Nanobody design against 5-hydroxyisourate hydrolase

The target is 5-hydroxyisourate hydrolase from Clupeocephala: MSAFRLQQLEGHILSKNKITTMAGSPSPLTTHVLNTAAGVPGSNMTIKLYQQDSVTKVWQLINTGTTNDDGRCPGLITKQQFIPGEYKMHFETARYWAGMGESSFYPYVEIAFTITDADQKYHVPLLVSRFSYSTYRGS

The starting nanobody, numbered sequentially along its chain: QLQLVESGGGLVQAGGSMRLSCAASGTILGYVMGWHRQAPGKQRELVAKIYRGYTKYDDSVKGRFTISRDNTKNTVYLQMNSLKVEDTAVYYCAAAWRGPGSEEYWGQGTQVTVSS

Structure prediction before any mutation:
Amino acid sequence: MSAFRLQQLEGHILSKNKITTMAGSPSPLTTHVLNTAAGVPGSNMTIKLYQQDSVTKVWQLINTGTTNDDGRCPGLITKQQFIPGEYKMHFETARYWAGMGESSFYPYVEIAFTITDADQKYHVPLLVSRFSYSTYRGS
Amino acid sequence: QLQLVESGGGLVQAGGSMRLSCAASGTILGYVMGWHRQAPGKQRELVAKIYRGYTKYDDSVKGRFTISRDNTKNTVYLQMNSLKVEDTAVYYCAAAWRGPGSEEYWGQGTQVTVSS
Repeated sequence: MSAFRLQQLEGHILSKNKITTMAGSPSPLTTHVLNTAAGVPGSNMTIKLYQQDSVTKVWQLINTGTTNDDGRCPGLITKQQFIPGEYKMHFETARYWAGMGESSFYPYVEIAFTITDADQKYHVPLLVSRFSYSTYRGS
Repeated sequence: QLQLVESGGGLVQAGGSMRLSCAASGTILGYVMGWHRQAPGKQRELVAKIYRGYTKYDDSVKGRFTISRDNTKNTVYLQMNSLKVEDTAVYYCAAAWRGPGSEEYWGQGTQVTVSS
């Protein structure tokens, strides 16, 4: 019962000290990287999700992921982990472009946002080229 | 690696009160701690969760249930007041790590039965 990486995501399952894990729950926070220069998904990009500690103001790492072939990064945070606060996604954009033999004006891109209602779903995409980026809030 | 053991369940009459405890084998700092319940024939659902000063309750238990934690004892509590027959379920303690690895831990559950 080891494979939490491979998911049918069946409502969750099995922790180290319990059989059942809560696999299959939709993620409350999603992203999508689109390479707008080439019109393709931004695959194999490293993304780090942080939440700011409300007392110390230090950014605490929640999770690290890598975008798949569709430019999506599932599993950055679970519903059980998701609480209100200040978040940021850190996108390793220069490393992405370097893997394609190109430079980037941006060594990385960070998108910060506030969550006031952790019961809603949020989509925070990155549309990126070597010299420009944009984002928006979807759901 | 984190072990969670629930206690305090049992039989109680409607309108009564009961307190559940969840003892953790190590520090609960850094975890979102929570109580979930599963009634017969239903899916497991969140009852309450707590992280630092943040608490969240399911609408069906607001005003009746209170989640709290004692970080020095690594213990989480669920105080249940004004119990109803529909609160009958197995109650599970859960811990969701707020750092890399996304680890989640669950207890074995404690039965709460509310009789009319």

All structures and binding effects here are computed predictions, and none comes from experiment.

Trial 1. V32Q+R98M is predicted to bind far worse than the starting design, which remains the current lead. In that design, binder Val32 in CDR1 rests against target Gln81, while binder Arg98 in CDR3 hydrogen-bonds to target Gln51 and the Gln81 backbone. The variant cannot be placed reliably on the target, so contacts do not reveal which change does the damage.

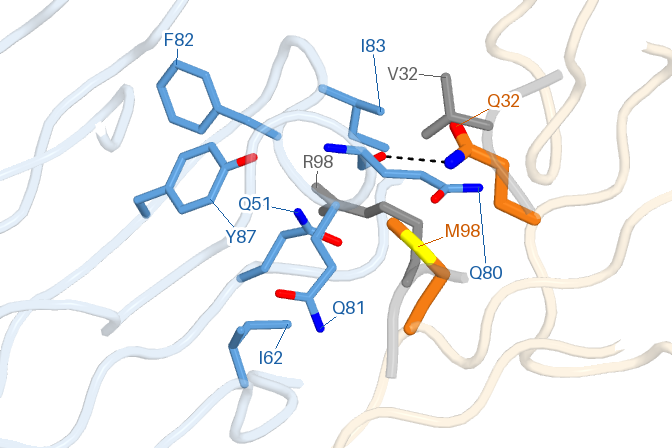
V32Q+R98M near target Gln51, Gln80, Gln81 and Ile83, with old side chains gray, new ones orange and target residues blue. Dashes in these pictures mark polar contacts in a single prediction; only those that persist from model to model count as bonds in the text.

Trial 2. G53D+W97F outperforms the start in silico and becomes the current lead. Binder position 53 has no lasting target contact as either glycine or aspartate. Binder Phe97 keeps the hydrogen bond that tryptophan made to target Gln81, a backbone interaction that needs no particular ring. Elsewhere, binder Glu104 gains a hydrogen bond to target Gln80. The benefit may be indirect, and neither change can be credited alone.

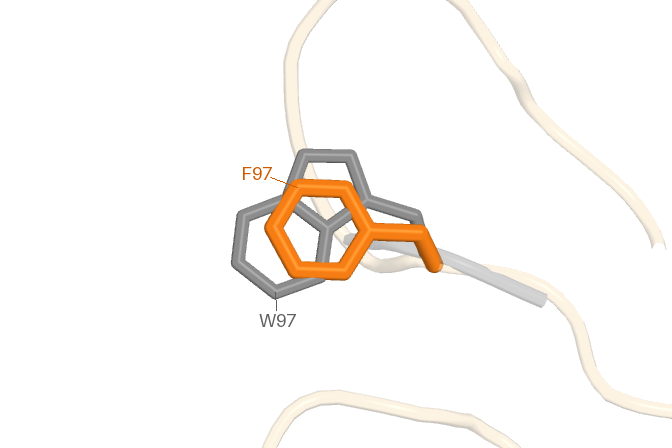
W97F, with no target residue near enough to draw.

Trial 3. K56H+P100V underperforms the current lead in silico. Binder His56 still touches target Asp119 but loses the lysine's salt bridge, as suits a mostly uncharged side chain. Valine, unlike proline, has a backbone NH, and binder Val100 forms a backbone hydrogen bond with target Leu61. The nanobody also shifts, gaining some contacts while its His36 and Glu104 lose theirs with target Gln80. Either change could be responsible.

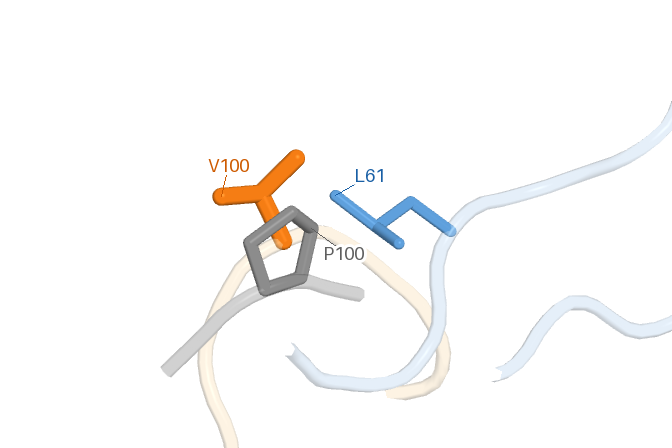
P100V beside target Leu61, with the old binder superimposed on the new pose.

Trial 4. With P100Y alone, predicted binding is far worse. Binder Tyr100 keeps the contact with target Leu61, a strand residue, and adds a backbone hydrogen bond to it, yet binder Glu104 and Trp106 let go of target Gln80. Proline's rigidity may hold CDR3 in a shape worth more than the extra bond.

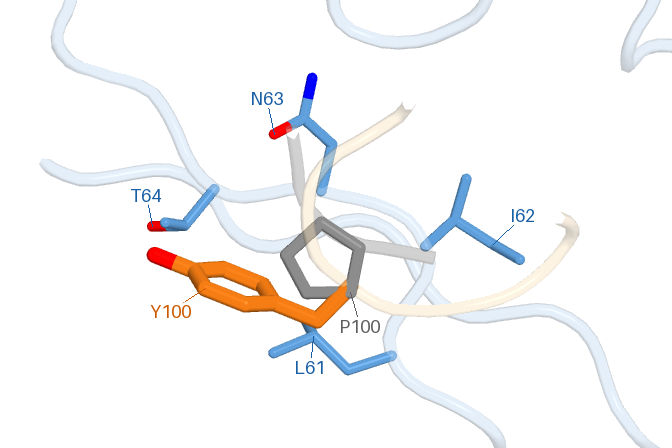
P100Y alongside target Leu61, Ile62, Asn63 and Thr64.

Trial 5. K56S is predicted to bind better and joins G53D+W97F in the current lead. At this CDR2 position, a salt bridge to target Asp119 gives way to a hydrogen bond from the much shorter serine. The nanobody resettles: its Val32 backbone bonds to target Gln80, and its framework Leu46 meets target Lys79 and Gln80. Some contacts go, including binder Arg98's bond to the target Gln81 backbone. A small side chain here plausibly allows a better fit against the helix carrying these target residues.

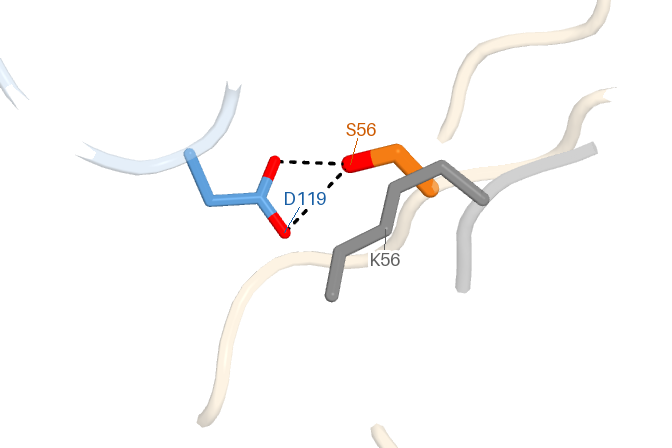
K56S opposite target Asp119.

Trial 6. Y51E+R98L underperforms the current lead by a wide margin in silico. Binder Glu51 still touches target Ile83, but puts a charge where an aromatic ring covered that hydrophobic side chain. Binder Leu98 lies against target Gln81 and Ile83 and cannot make arginine's hydrogen bond to target Gln51. Either change could be costly, and this trial does not separate them.

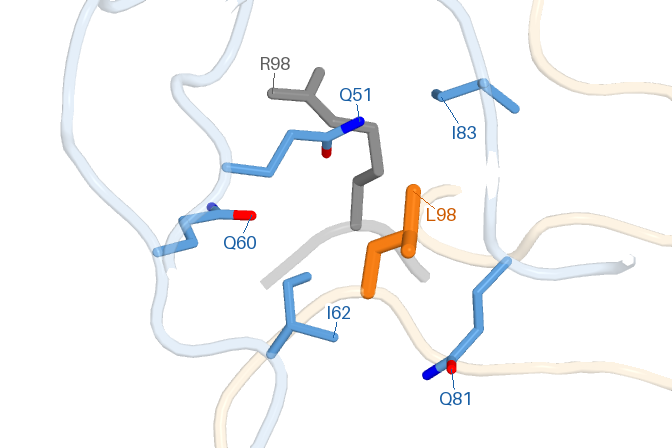
R98L among target Gln51, Ile62, Gln81 and Ile83.

Trial 7. For R52N+Y54F, the prediction is worse binding. Binder Asn52 loses arginine's salt bridge to target Asp53, while binder Phe54 preserves the ring contacts with target Ile83 and Pro84. Binder Leu46 also parts from target Gln80. The cost could come from the missing positive charge, the missing tyrosine hydroxyl or both.

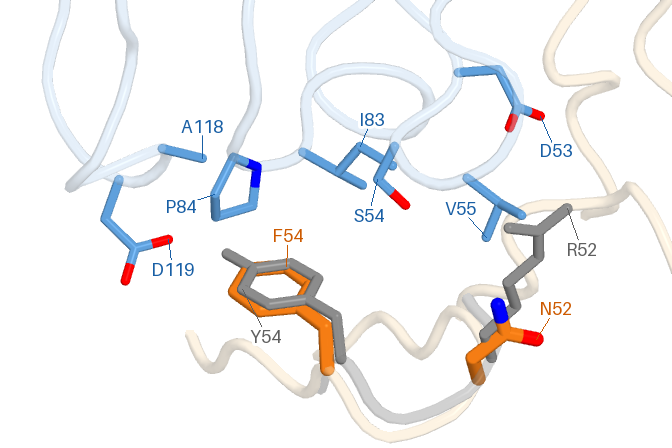
R52N+Y54F near target Asp53, Ile83 and Pro84.

Trial 8. R52E+S56N is also predicted to bind worse. Binder Asn56 maintains a hydrogen bond to target Asp119, but binder Glu52 has no stable partner where arginine paired with target Asp53. Repulsion between the two acids is a reasonable explanation, although asparagine's extra bulk may contribute.

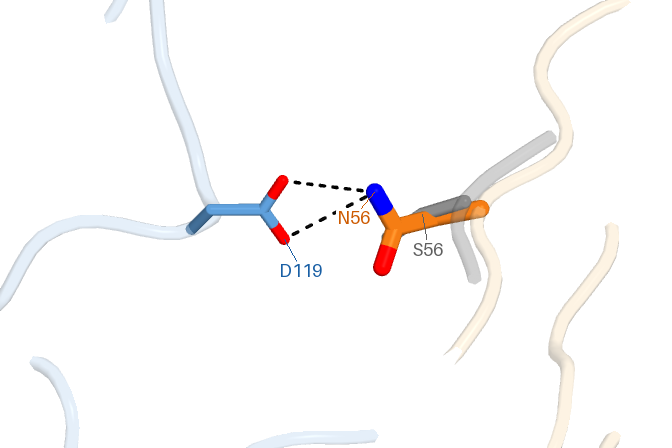
S56N opposite target Asp119.

Trial 9. The CDR3 change G99E underperforms in silico. Binder Gly99 only grazes target Leu61 and Ile62, whereas glutamate settles against target Gln60, and binder Val32 loses contact with target Gln81. Glycine may permit a loop conformation that a larger residue disturbs.

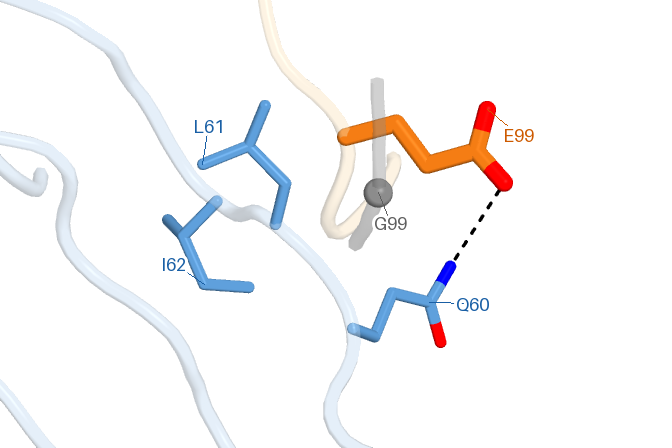
G99E beside target Gln60, Leu61 and Ile62.

Trial 10. R52K+R98L leaves predicted binding about the same, and the current lead stays. Binder Lys52 gives up the salt bridge to target Asp53. Binder Leu98 loses the hydrogen bond to target Gln51 but rests on target Gln81 and Ile83, so packing may make up for the polar losses. Since Leu98 is tolerated here, Y51E becomes the likelier cause of the drop in trial 6.

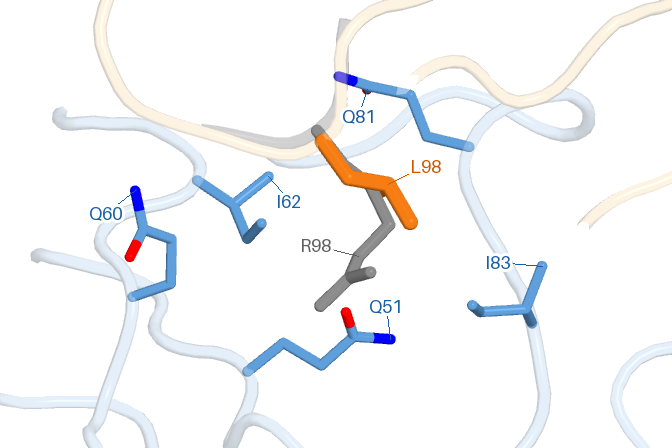
R98L with target Gln51, Gln60, Ile62, Gln81 and Ile83.

Trial 11. R52K+Y54V is predicted to bind far worse. The pose moves, and binder Lys52 does form a salt bridge with target Asp53 this time. Binder Val54, however, reaches only target Pro84, where tyrosine also covered Ile83. Given the tolerance of R52K in trial 10, the likely problem is that valine is too small to span this hydrophobic patch.

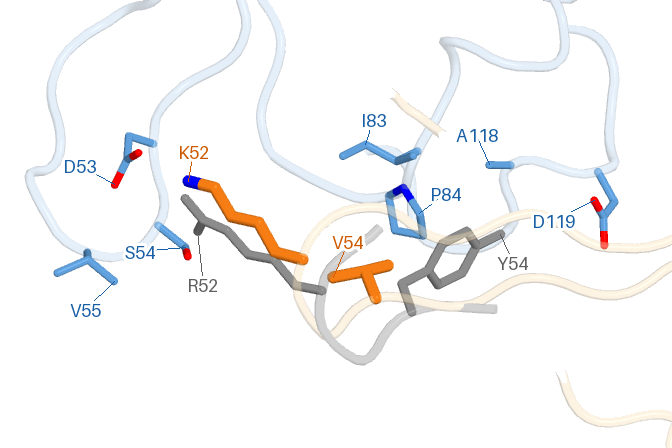
R52K+Y54V near target Asp53, Ile83 and Pro84.

Trial 12. R98M+E104R performs about level with the current lead in silico and is not kept. Binder Met98 trades the hydrogen bond to target Gln51 for packing against target Gln51, Ile62 and Gln81, while still touching Ile83. Binder position 104 only brushes target Thr78 with either charge, which may explain why reversal is tolerated. The result casts suspicion on V32Q in trial 1, although that trial began from a different design.

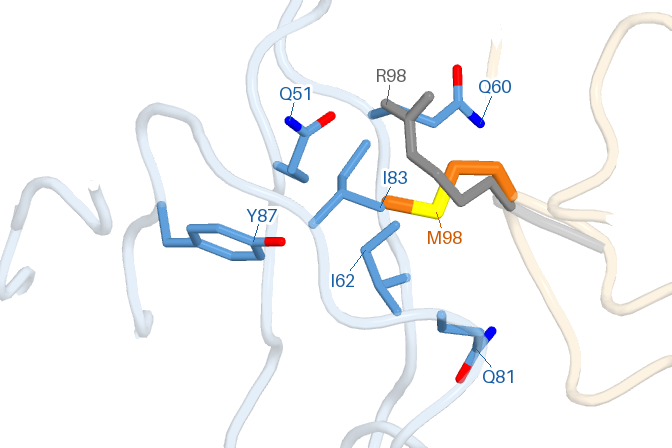
R98M among target Gln51, Ile62, Gln81 and Ile83.

Trial 13. Far worse binding is predicted for V32Y+E104D. No dependable placement emerges for the variant. In the current lead, binder Val32 fits against target Gln80 and Gln81, while binder Glu104 hardly reaches the target. Together with trial 1, this suggests that position 32 has little room for a larger side chain, though neither trial isolates it.

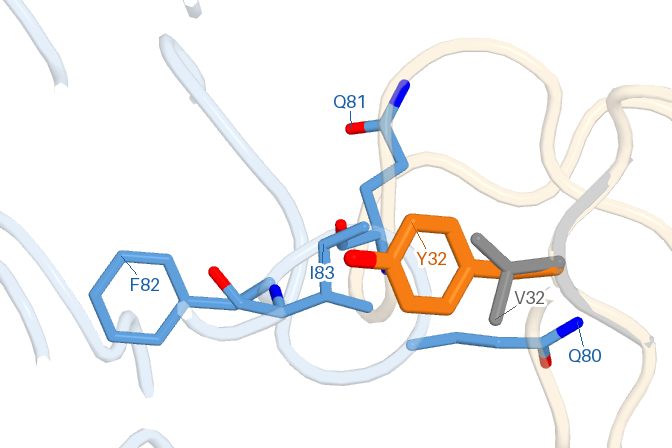
V32Y near target Gln80, Gln81, Phe82 and Ile83, with the variant superimposed on the earlier design's pose.

Trial 14. R52K alone makes little predicted difference and is not carried forward. Binder Lys52 has no steady contact, so the salt bridge to target Asp53 appears dispensable, at least while a positive charge remains nearby. This also points to Y54V as the source of the large loss in trial 11.

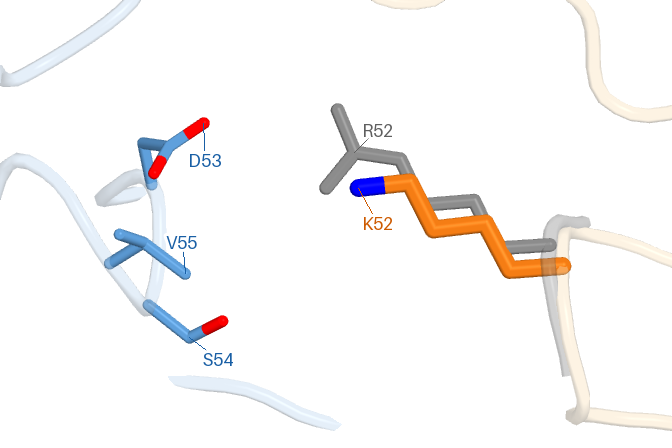
R52K beside target Asp53, Ser54 and Val55.

Trial 15. S56Y underperforms the current lead in silico. Binder Tyr56 both hydrogen-bonds to target Asp119 and lies against it, but the nanobody moves, and its Leu46 and Ala94 lose their hold on target Gln80. In keeping with trial 5, bulk here seems to compromise the fit at the target helix.

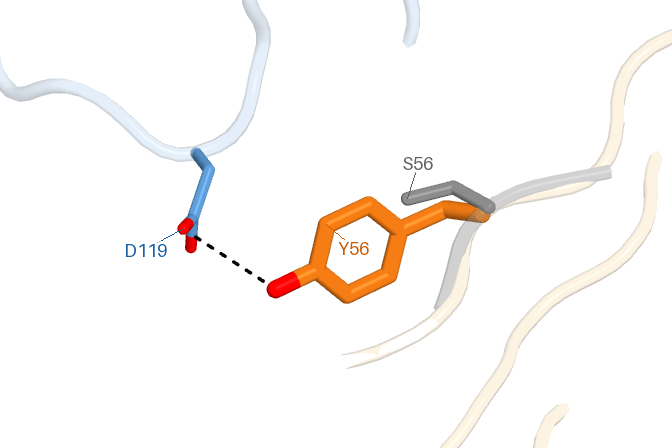
S56Y opposite target Asp119, with the old binder superimposed on the new pose.

Trial 16. K49L is predicted to bind far worse. Binder Lys49 in CDR2 hydrogen-bonds to the backbone of target Lys79 and Phe82 and leans on target Gln80. Its ammonium group suits the carbonyl oxygens near a helix end, and leucine's side chain can donate no such bonds. The variant has no reliable binding orientation, suggesting that this lysine is an anchor.

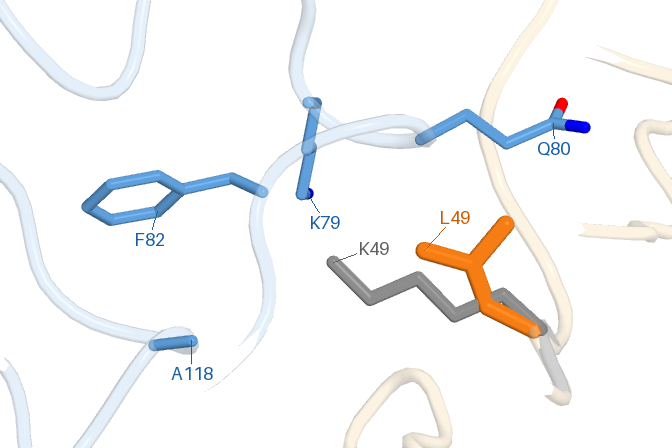
K49L near target Lys79, Gln80 and Phe82, with the variant superimposed on the earlier design's pose.

Trial 17. F97M roughly matches the current lead in silico and is not adopted. Binder Met97 retains the backbone hydrogen bond to target Gln81, although binder Val32 loses its contact with that residue. Position 97 appears to work mainly through its backbone.

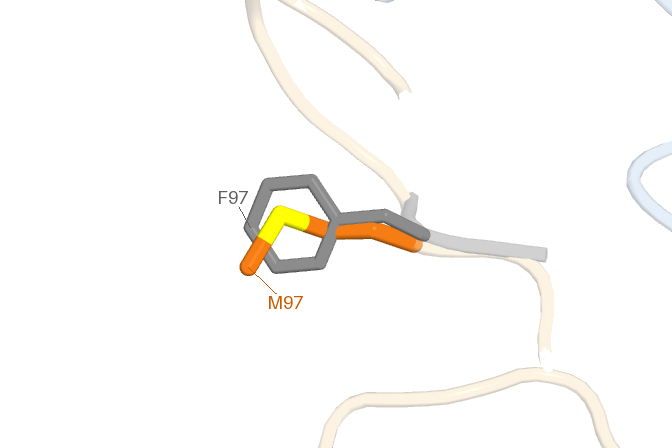
F97M, with no target residue near enough to draw.

The best design overall comes from trial 5, carries G53D+K56S+W97F, and is predicted to bind far better than the start, with a confidently modelled interface: QLQLVESGGGLVQAGGSMRLSCAASGTILGYVMGWHRQAPGKQRELVAKIYRDYTSYDDSVKGRFTISRDNTKNTVYLQMNSLKVEDTAVYYCAAAFRGPGSEEYWGQGTQVTVSS

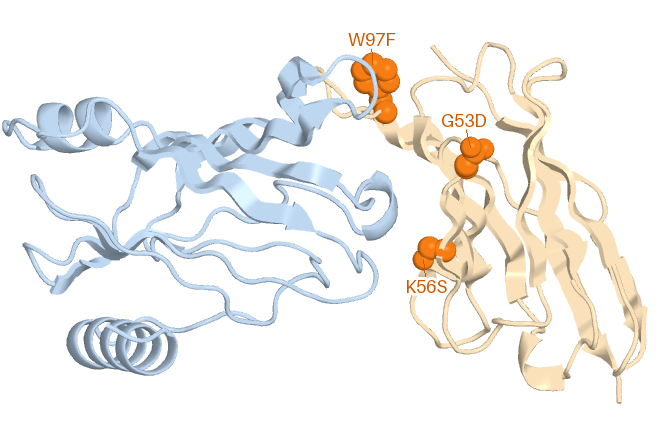
The final complex, with the target pale blue, the binder pale orange and the side chains of G53D+K56S+W97F as orange spheres.

The predictions favor a binder that fits closely around the target stretch from Lys79 to Pro84. Target Gln80 is central, contacted by binder Val32, His36, Leu46, Lys49, Ala94 and Ala96. Keep the binder's Lys49 for its bonds to the target backbone, and probably a compact residue at position 32. Cover target Ile83 and Pro84 with aromatic rings, as binder Tyr51 and Tyr54 do between them, and face target Asp119 with a small hydrogen-bond donor such as binder Ser56.

Other binder positions allow more choice in silico: arginine or lysine at 52, phenylalanine or methionine at 97, and arginine, leucine or methionine at 98. The predictions discourage bulk at 56, replacement of Gly99 or Pro100 and, less certainly, acids at 51 or 52. Be wary of any change that gains a local contact while loosening the hold on target Gln80.